# Designing a minibinder against azurin

The target is an azurin from Verrucomicrobiota, a member of a family of small copper proteins that transfer electrons.

Target sequence: MKNTLTLALALLALVATTGCGPKDSSSSGTTAAAPAPQSGPRTIEITAGDDMKYSVTAIEAKPGEEITVILTNKGTQPKEVMGHNWILLKAGVDAAAFDAAAVQAGATKDYFPADKADQVLQHIPLMGPRKSGQVTFKVPTEPGEYTFLCSFPAHFQVGMKGTLTVK

Starting binder, 71 residues: QDLAIVLEMDEVKSVEEVKEEAKKQLIKEGFPIDSEGKLWVAVRKKDGSPMLFIFLLDNGELTLLASNVKQ

Co-folded model of the target and the binder:
């Protein structure tokens, strides 16, 4: 367990909710009645499961807005059969070509084509059942449509994808 | 070397039907049927959730390794 200490930092990720709710009893007792700023980055919760679908396929954001995307795999099938990730591509990237390269990268690379990382704005790594991952980032300042997808084999091809619209 | 394809099938009567359609699709797309590797086959049906079949492709033969549905 070296990763146990990392899990304690993952509690910090739960506490990344630091700006949020659980402090409602504590923070109500603590003055930090800081008004609107408690909102932090907007959180977009996406689930995926054994049906190879994202629960959210359209995200709208303002240029340069900071957002947090949380992906939860609510499925029950093993990572090797039904893994899910979330990969946000740069504008103008050929998503089908990227997905094909991810399939070729294979299971040992968790279906992430490292030699095409320059086409990726952000990603949440491949997860097995009942796992969650997240990423916080500033969306692009350039208005437009940005594709996101799951690169586990076949998932993009059956429609496991969506669009981040910056406007 | 892994490959992924999608089939459009209104209904699936058997795994053998999926294998035959998958081989036809590989040939149609110009993939070498004599290669070795995993073949991921998603079946989009008219109704219901897509099905997923994972085959071992070896010497022109497909062997079912896993599926997200009962056979």
């Amino acid at each position: 367990m070296k990763n146990t200490l990392t899990l304690a930092l993952a509690l910090l990720a739960l506490v990344a909710t630091t700006g949020c709710g659980p402090k409602d009893s504590s923070s109500s007792g603590t003055t930090a009645a800081a008004p609107a700023p408690q909102s932090g980055p907007r959180t977009i919760e996406i689930t995926a499961g054994d049906d190879m679908k994202y629960s959210v396929t359209a995200i709208e954001a303002k240029p340069g807005e900071e957002i947090t995307v949380i992906l939860t795999n609510k499925g029950t099938q093993p990572k090797e059969v039904m893994g899910h990730n979330w990969i946000l591509l740069k504008a103008g990237v050929d998503a089908a070509a990227f997905d094909a390269a991810a399939v070729q990268a294979g299971a040992t690379k968790d279906y992430f084509p490292a030699d095409k990382a320059d086409q990726v704005l952000q990603h949440i790594p491949l997860m097995g059942p009942r796992k969650s991952g997240q990423v916080t980032f500033k969306v692009p300042t350039e208005p437009g449509e940005y594709t996101f997808l799951c690169s586990f084999p076949a998932h993009f091809q059956v429609g496991m994808k969506g669009t981040l619209t910056v406007k | 070397q892994d490959l992924a394809i999608v089939l459009e099938m209104d209904e699936v009567k058997s795994v053998e039907e999926v294998k035959e359609e998958a081989k036809k699709q590989l040939i149609k797309e110009g993939f070498p049927i004599d290669s070795e590797g995993k073949l991921w086959v998603a079946v989009r049906k008219k109704d219901g959730s897509p099905m997923l079949f994972i085959f071992l492709l070896d010497n022109g033969e497909l062997t079912l390794l896993a599926s997200n549905v009962k056979q």

The target site combines loop residues, including Met52, Val81, Phe152 and Pro153, with helical residues such as Gln104, Gln157 and Val158. The binder faces it mainly with its strands.

All structures and binding effects here are computed, and none is measured. Each round tests a mutation against the template, the best design so far.

## Round 1: I5T

What happens when Ile5, in the binder's first strand, becomes threonine?

Prediction: The mutation is predicted to be neutral. Both side chains only graze target Gln157, so the interface probably depends little on this position's size or polarity. The template keeps Ile5.

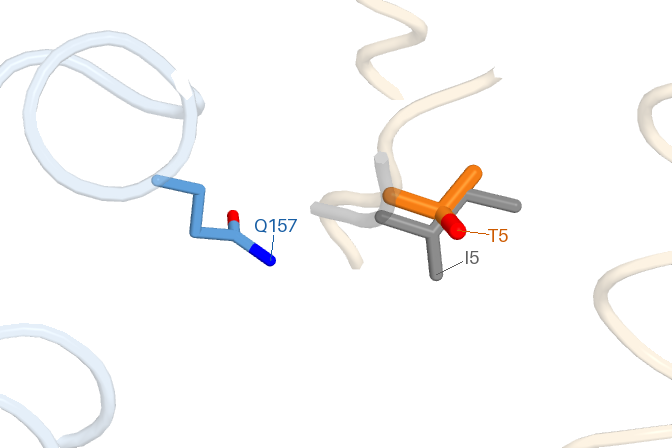
I5T beside target Gln157, with the old side chain in gray, the new one in orange and the target in blue. These views use one predicted model apiece and draw its polar contacts as dashes; the text goes by what most predictions agree on, which may be fewer bonds.

## Round 2: N68R

How does arginine fare in place of the binder's loop residue Asn68?

Prediction: The predicted effect is strongly negative. Asn68 lightly touches target Asp50, Met52, Gln77 and Met82, while the arginine variant has no reliable binding pose. The longer side chain may not fit here, despite the nearby negative charge. Asn68 stays.

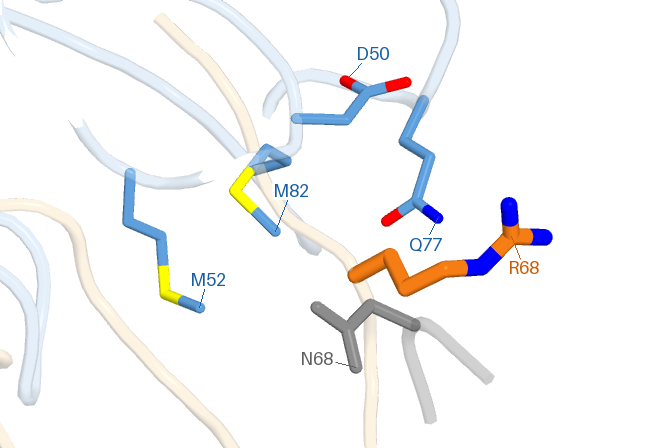
N68R laid onto the earlier design's pose, with target Asp50, Met52, Gln77 and Met82.

## Round 3: L26M

What follows from replacing Leu26, in the binder's first helix, with methionine?

Prediction: The change is expected to enhance affinity. Neither residue makes lasting contact with the target, but binder Arg44 gains a hydrogen bond to the backbone of target Val158. Any benefit is presumably indirect, perhaps through packing within the binder. Met26 enters the template.

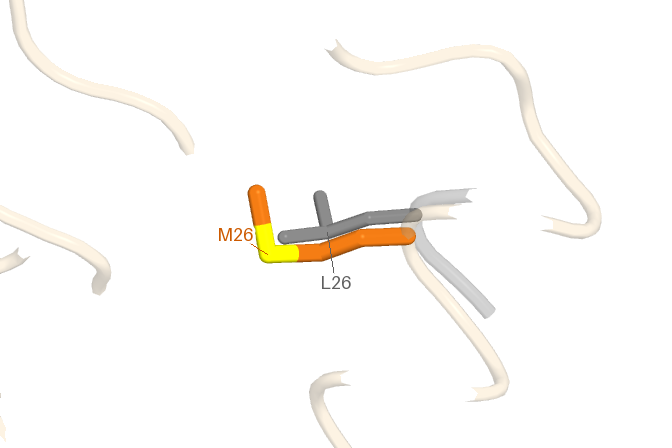
L26M, with no target residue close enough to be drawn.

## Round 4: A66Y

How does the binder respond to tyrosine at Ala66, in its fourth strand?

Prediction: Tyrosine is predicted to improve binding. It keeps alanine's packing against target Val81 and adds a hydrogen bond to target Gln77. Elsewhere, binder Trp40 gains contact with Val81, while binder Asn68 loses a hydrogen bond to the backbone of target Asp50. A ring with a polar tip seems well matched to this mixed surface, and Tyr66 is carried forward.

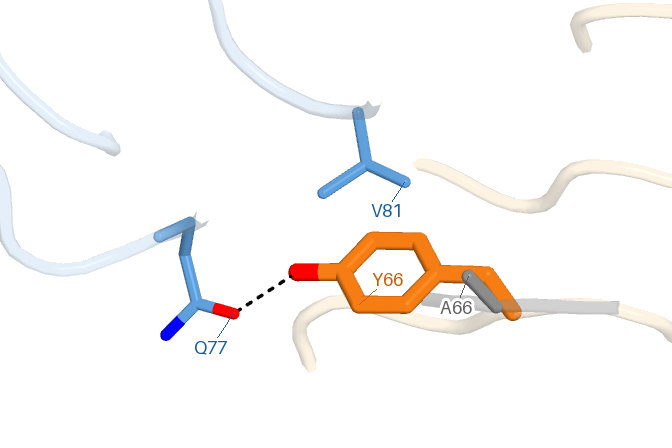
A66Y with target Gln77 and Val81.

## Round 5: M51I

What does isoleucine do in place of Met51, in the binder's third strand?

Prediction: It is predicted to be deleterious. Met51 only brushes target Met52, whereas isoleucine rests against both Met52 and Val158. Binder Asp2, Ile54 and Tyr66 also gain contacts. However, binder Trp40 and Ala42 lose their packing on target Val81 and Val158, respectively, and Arg44 loses its hydrogen bond to the target's Gln157 backbone. The branched side chain may shift the sheet at a net cost. Met51 remains.

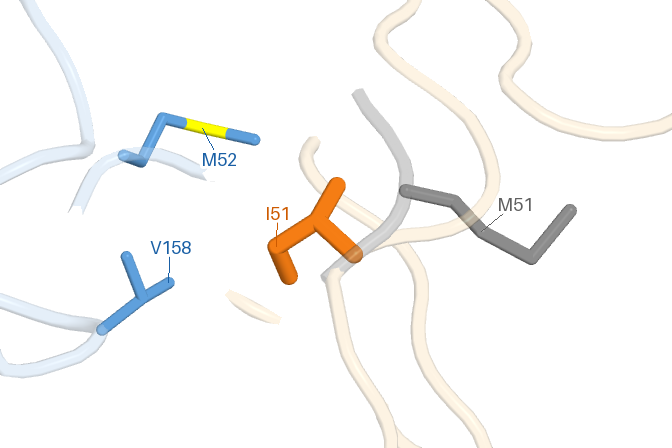
M51I with target Met52 and Val158.

## Round 6: D2M

What happens if Asp2, in the binder's first strand, becomes methionine?

Prediction: The mutation is expected to reduce affinity sharply. The backbone hydrogen bond to target Gln104 survives, and methionine adds packing against target Tyr111, so the contacts do not explain the drop. Removing the negative charge is one possible cause. The template is unchanged.

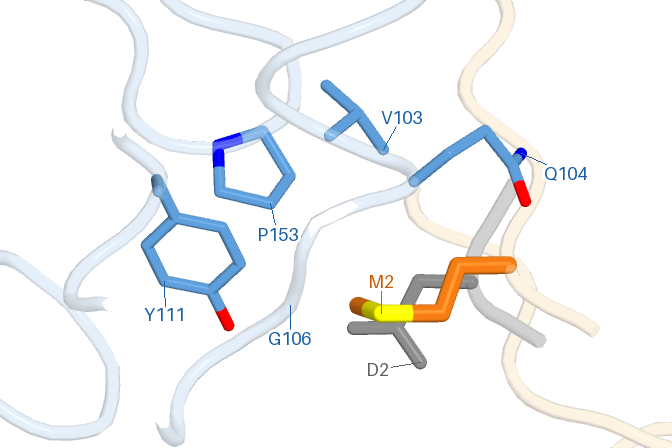
D2M with target Val103, Gln104, Gly106, Tyr111 and Pro153.

## Round 7: P50K

How does lysine compare with Pro50, in the binder's third strand?

Prediction: The predicted effect is positive. Like proline, lysine lies against target Met52 and Val158, but it also hydrogen bonds to the backbone of target Asp51 and Met52. Binder Arg44 gives up its bond to the target's Gln157 backbone. Lysine probably suits this spot because its carbon chain can cover hydrophobic surface while its amine reaches backbone oxygens. The template takes Lys50.

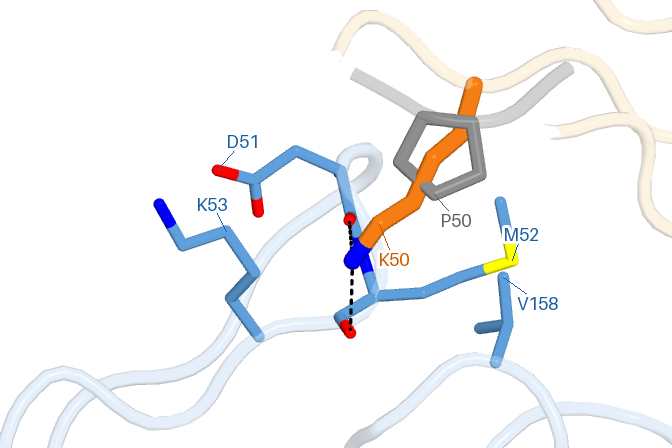
P50K with target Asp51, Met52, Lys53 and Val158.

## Round 8: W40L

What is the effect of leucine at Trp40, in the binder's second strand?

Prediction: Leucine is predicted to impair binding severely. Tryptophan spans target Val81, Phe152 and Pro153, and with leucine the binder has no dependable pose. The smaller side chain probably cannot cover this broad hydrophobic patch. Trp40 is retained.

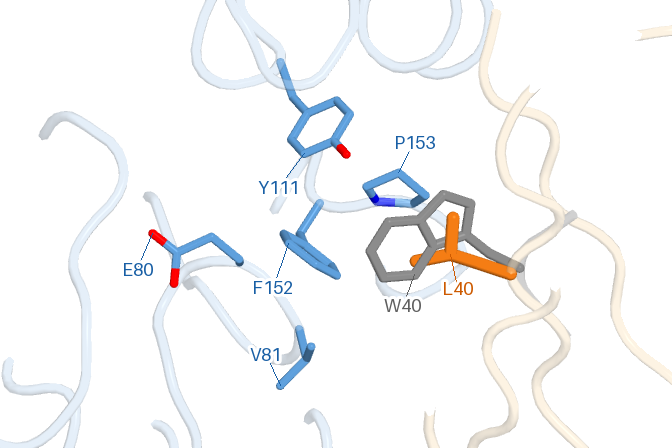
W40L with target Glu80, Val81, Tyr111, Phe152 and Pro153.

## Round 9: L52W

What happens when Leu52, in the binder's third strand, becomes tryptophan?

Prediction: The predicted effect is negligible. Leucine skims target Val81 and Met82, while tryptophan presses against both and against target Gln77. Meanwhile, binder Lys50 loses its hydrogen bond to the target's Met52 backbone, which may cancel the gain in packing. Leu52 stays.

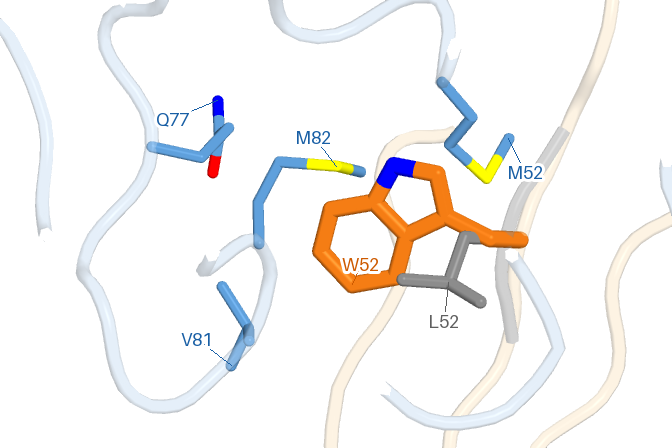
L52W with target Met52, Gln77, Val81 and Met82.

## Round 10: W40I

How does isoleucine fare at the binder's Trp40?

Prediction: The predicted effect is negative, though milder than with leucine. Isoleucine keeps contact with target Pro153 but loses Val81 and Phe152. Binder Asp2 and Ala4 also lose their backbone hydrogen bonds to target Gln104 and Gln157. New contacts from binder Asp2, Leu52 and Tyr66, including a hydrogen bond from Asp2 to target Tyr111, apparently do not compensate. Both substitutions suggest that hydrophobicity is insufficient without the broad ring, and the template keeps Trp40.

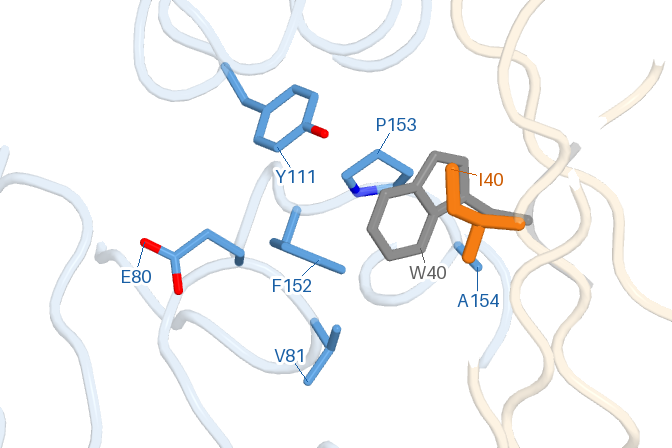
W40I with target Glu80, Val81, Tyr111, Phe152, Pro153 and Ala154.

## Round 11: A4W

What follows from placing tryptophan at Ala4, in the binder's first strand?

Prediction: The mutation is predicted to be highly deleterious. Alanine nestles against target Pro153 and Ala154, and its backbone hydrogen bonds to target Gln157. No convincing pose emerges with tryptophan, whose bulk probably prevents such a close approach. Ala4 remains.

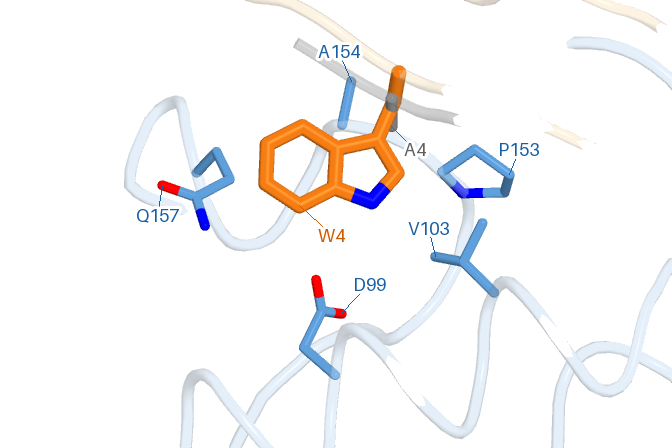
A4W with target Asp99, Val103, Pro153, Ala154 and Gln157.

## Round 12: L52Q

How does glutamine compare with the binder's Leu52?

Prediction: Glutamine is predicted to be neutral. It trades leucine's faint contacts with target Val81 and Met82 for a hydrogen bond to the Val81 backbone. With aliphatic, aromatic and polar residues all faring alike, this position appears permissive. The template is unchanged.

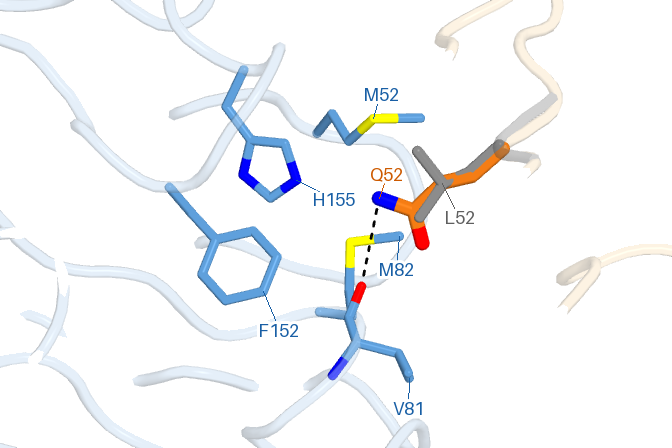
L52Q with target Met52, Val81, Met82, Phe152 and His155.

## Round 13: R44Y

What does tyrosine do in place of Arg44, in the binder's second strand?

Prediction: It is expected to reduce affinity greatly. Arginine lies against target Val158 and hydrogen bonds to its backbone, while tyrosine makes no persistent target contact. A rigid ring probably cannot match the reach of arginine's flexible chain and charged tip. Arg44 stays.

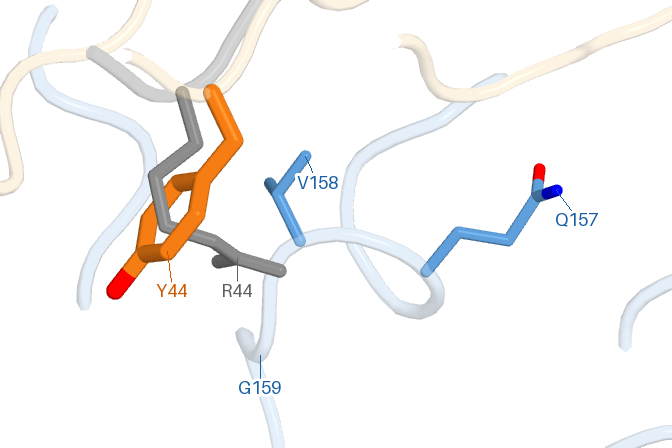
R44Y with target Gln157, Val158 and Gly159.

## Round 14: Y66E

What happens when the binder's Tyr66 becomes glutamate?

Prediction: Glutamate is predicted to impair binding. It still packs against target Val81 but loses the hydrogen bond to target Gln77. Alanine also offered only the Val81 contact, which suggests that tyrosine's advantage lies in reaching both residues. Tyr66 is retained.

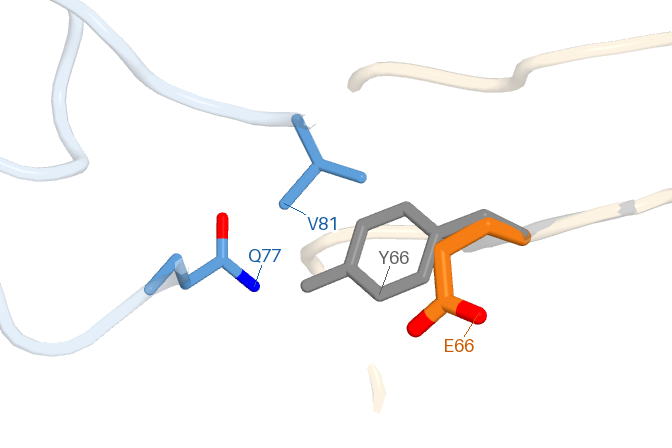
Y66E with target Gln77 and Val81.

## Round 15: L3M

How does methionine fare at Leu3, in the binder's first strand?

Prediction: The change is expected to leave affinity about the same. Leucine grazes target Val103 and Gln104, and methionine only Val103. Next door, binder Asp2 exchanges its backbone hydrogen bond to Gln104 for a hydrogen bond to target Tyr111, with no evident net gain. Leu3 remains.

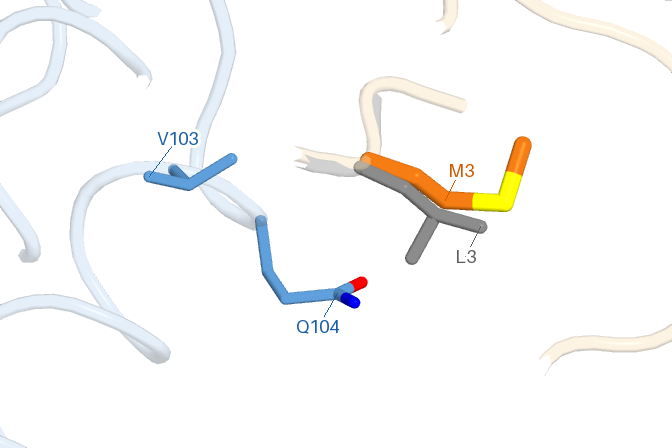
L3M with target Val103 and Gln104.

## Round 16: R44W

What is the effect of tryptophan at the binder's Arg44?

Prediction: The predicted effect is strongly negative. Tryptophan preserves the packing against target Val158 but loses the hydrogen bond to its backbone. Both aromatic replacements lack this bond and the positive charge, so packing alone seems insufficient here. The template keeps Arg44.

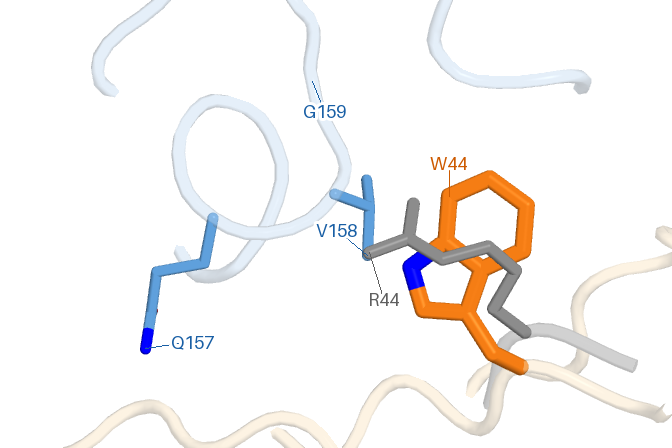
R44W with target Gln157, Val158 and Gly159.

## Round 17: D2E

How does glutamate compare with the binder's Asp2?

Prediction: Glutamate is predicted to be beneficial. In place of aspartate's backbone hydrogen bond to target Gln104, it both hydrogen bonds to and packs against target Tyr111. Packing alone did not help methionine, and the Tyr111 bond brought no net gain with aspartate in round 15. A longer acidic side chain may do better by supplying both. Glu2 joins the template.

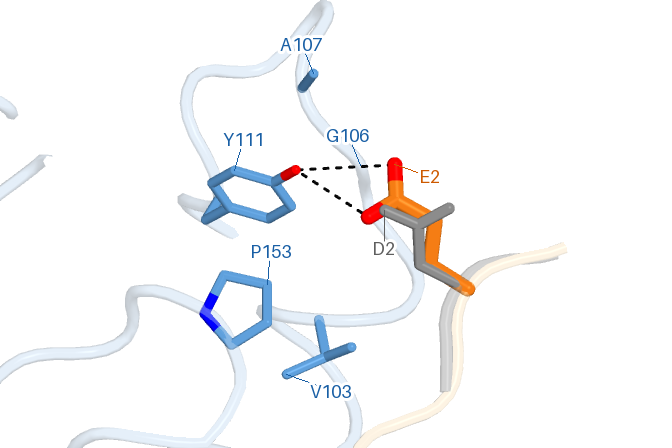
D2E with target Val103, Gly106, Ala107, Tyr111 and Pro153.

## Round 18: L3V

What happens when the binder's Leu3 becomes valine?

Prediction: Valine is predicted to be neutral. Like leucine in this template, it makes only glancing contact with target Val103. Together with the methionine result, this suggests that the side chain contributes little to the interface. Leu3 stays.

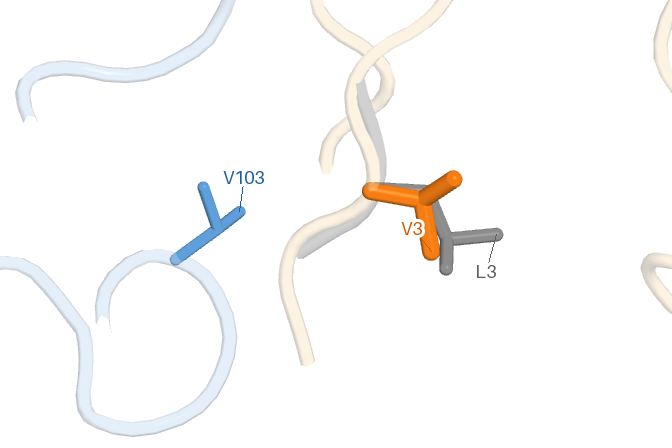
L3V with target Val103.

## The final design

The best design carries D2E, L26M, P50K and A66Y. It is predicted to bind far better than the starting design, and its interface is modelled with confidence.

Final sequence: QELAIVLEMDEVKSVEEVKEEAKKQMIKEGFPIDSEGKLWVAVRKKDGSKMLFIFLLDNGELTLLYSNVKQ

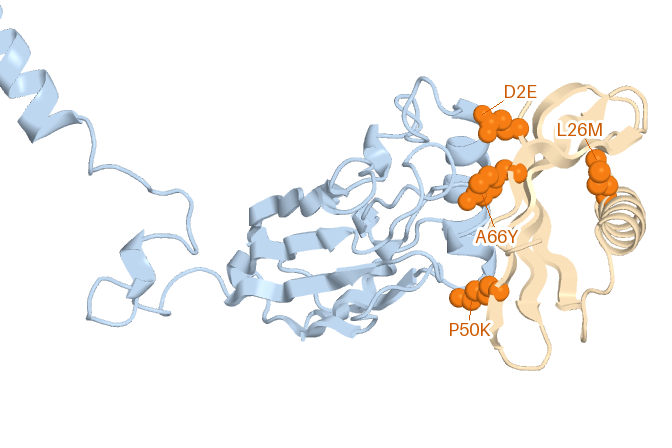
The whole final complex, with the target in pale blue, the binder in pale orange and the side chains that differ from the start as orange spheres.

## What this target wants from a binder

The predictions favor a hydrophobic center with a broad ring at binder position 40, where tryptophan covers target Val81, Phe152 and Pro153. Position 4 appears to need a small residue that lets the backbone reach target Gln157. Binder Val6 and Ile54 add packing, though neither was varied.

Around that center, the favored side chains can both pack and hydrogen bond: binder Glu2 at target Tyr111, Arg44 at Val158, Lys50 at Asp51 and Met52, and Tyr66 at Gln77 and Val81. Methionine is preferred at binder position 26, probably for indirect reasons, while positions 3, 5 and 52 tolerate the substitutions tried.

In the binder, the predictions argue against bulk at position 4, smaller aliphatic residues at 40, aromatics at 44, methionine at 2, isoleucine at 51, glutamate at 66 and arginine at 68. Added hydrophobic contact alone brings no predicted gain at positions 2, 51 or 52.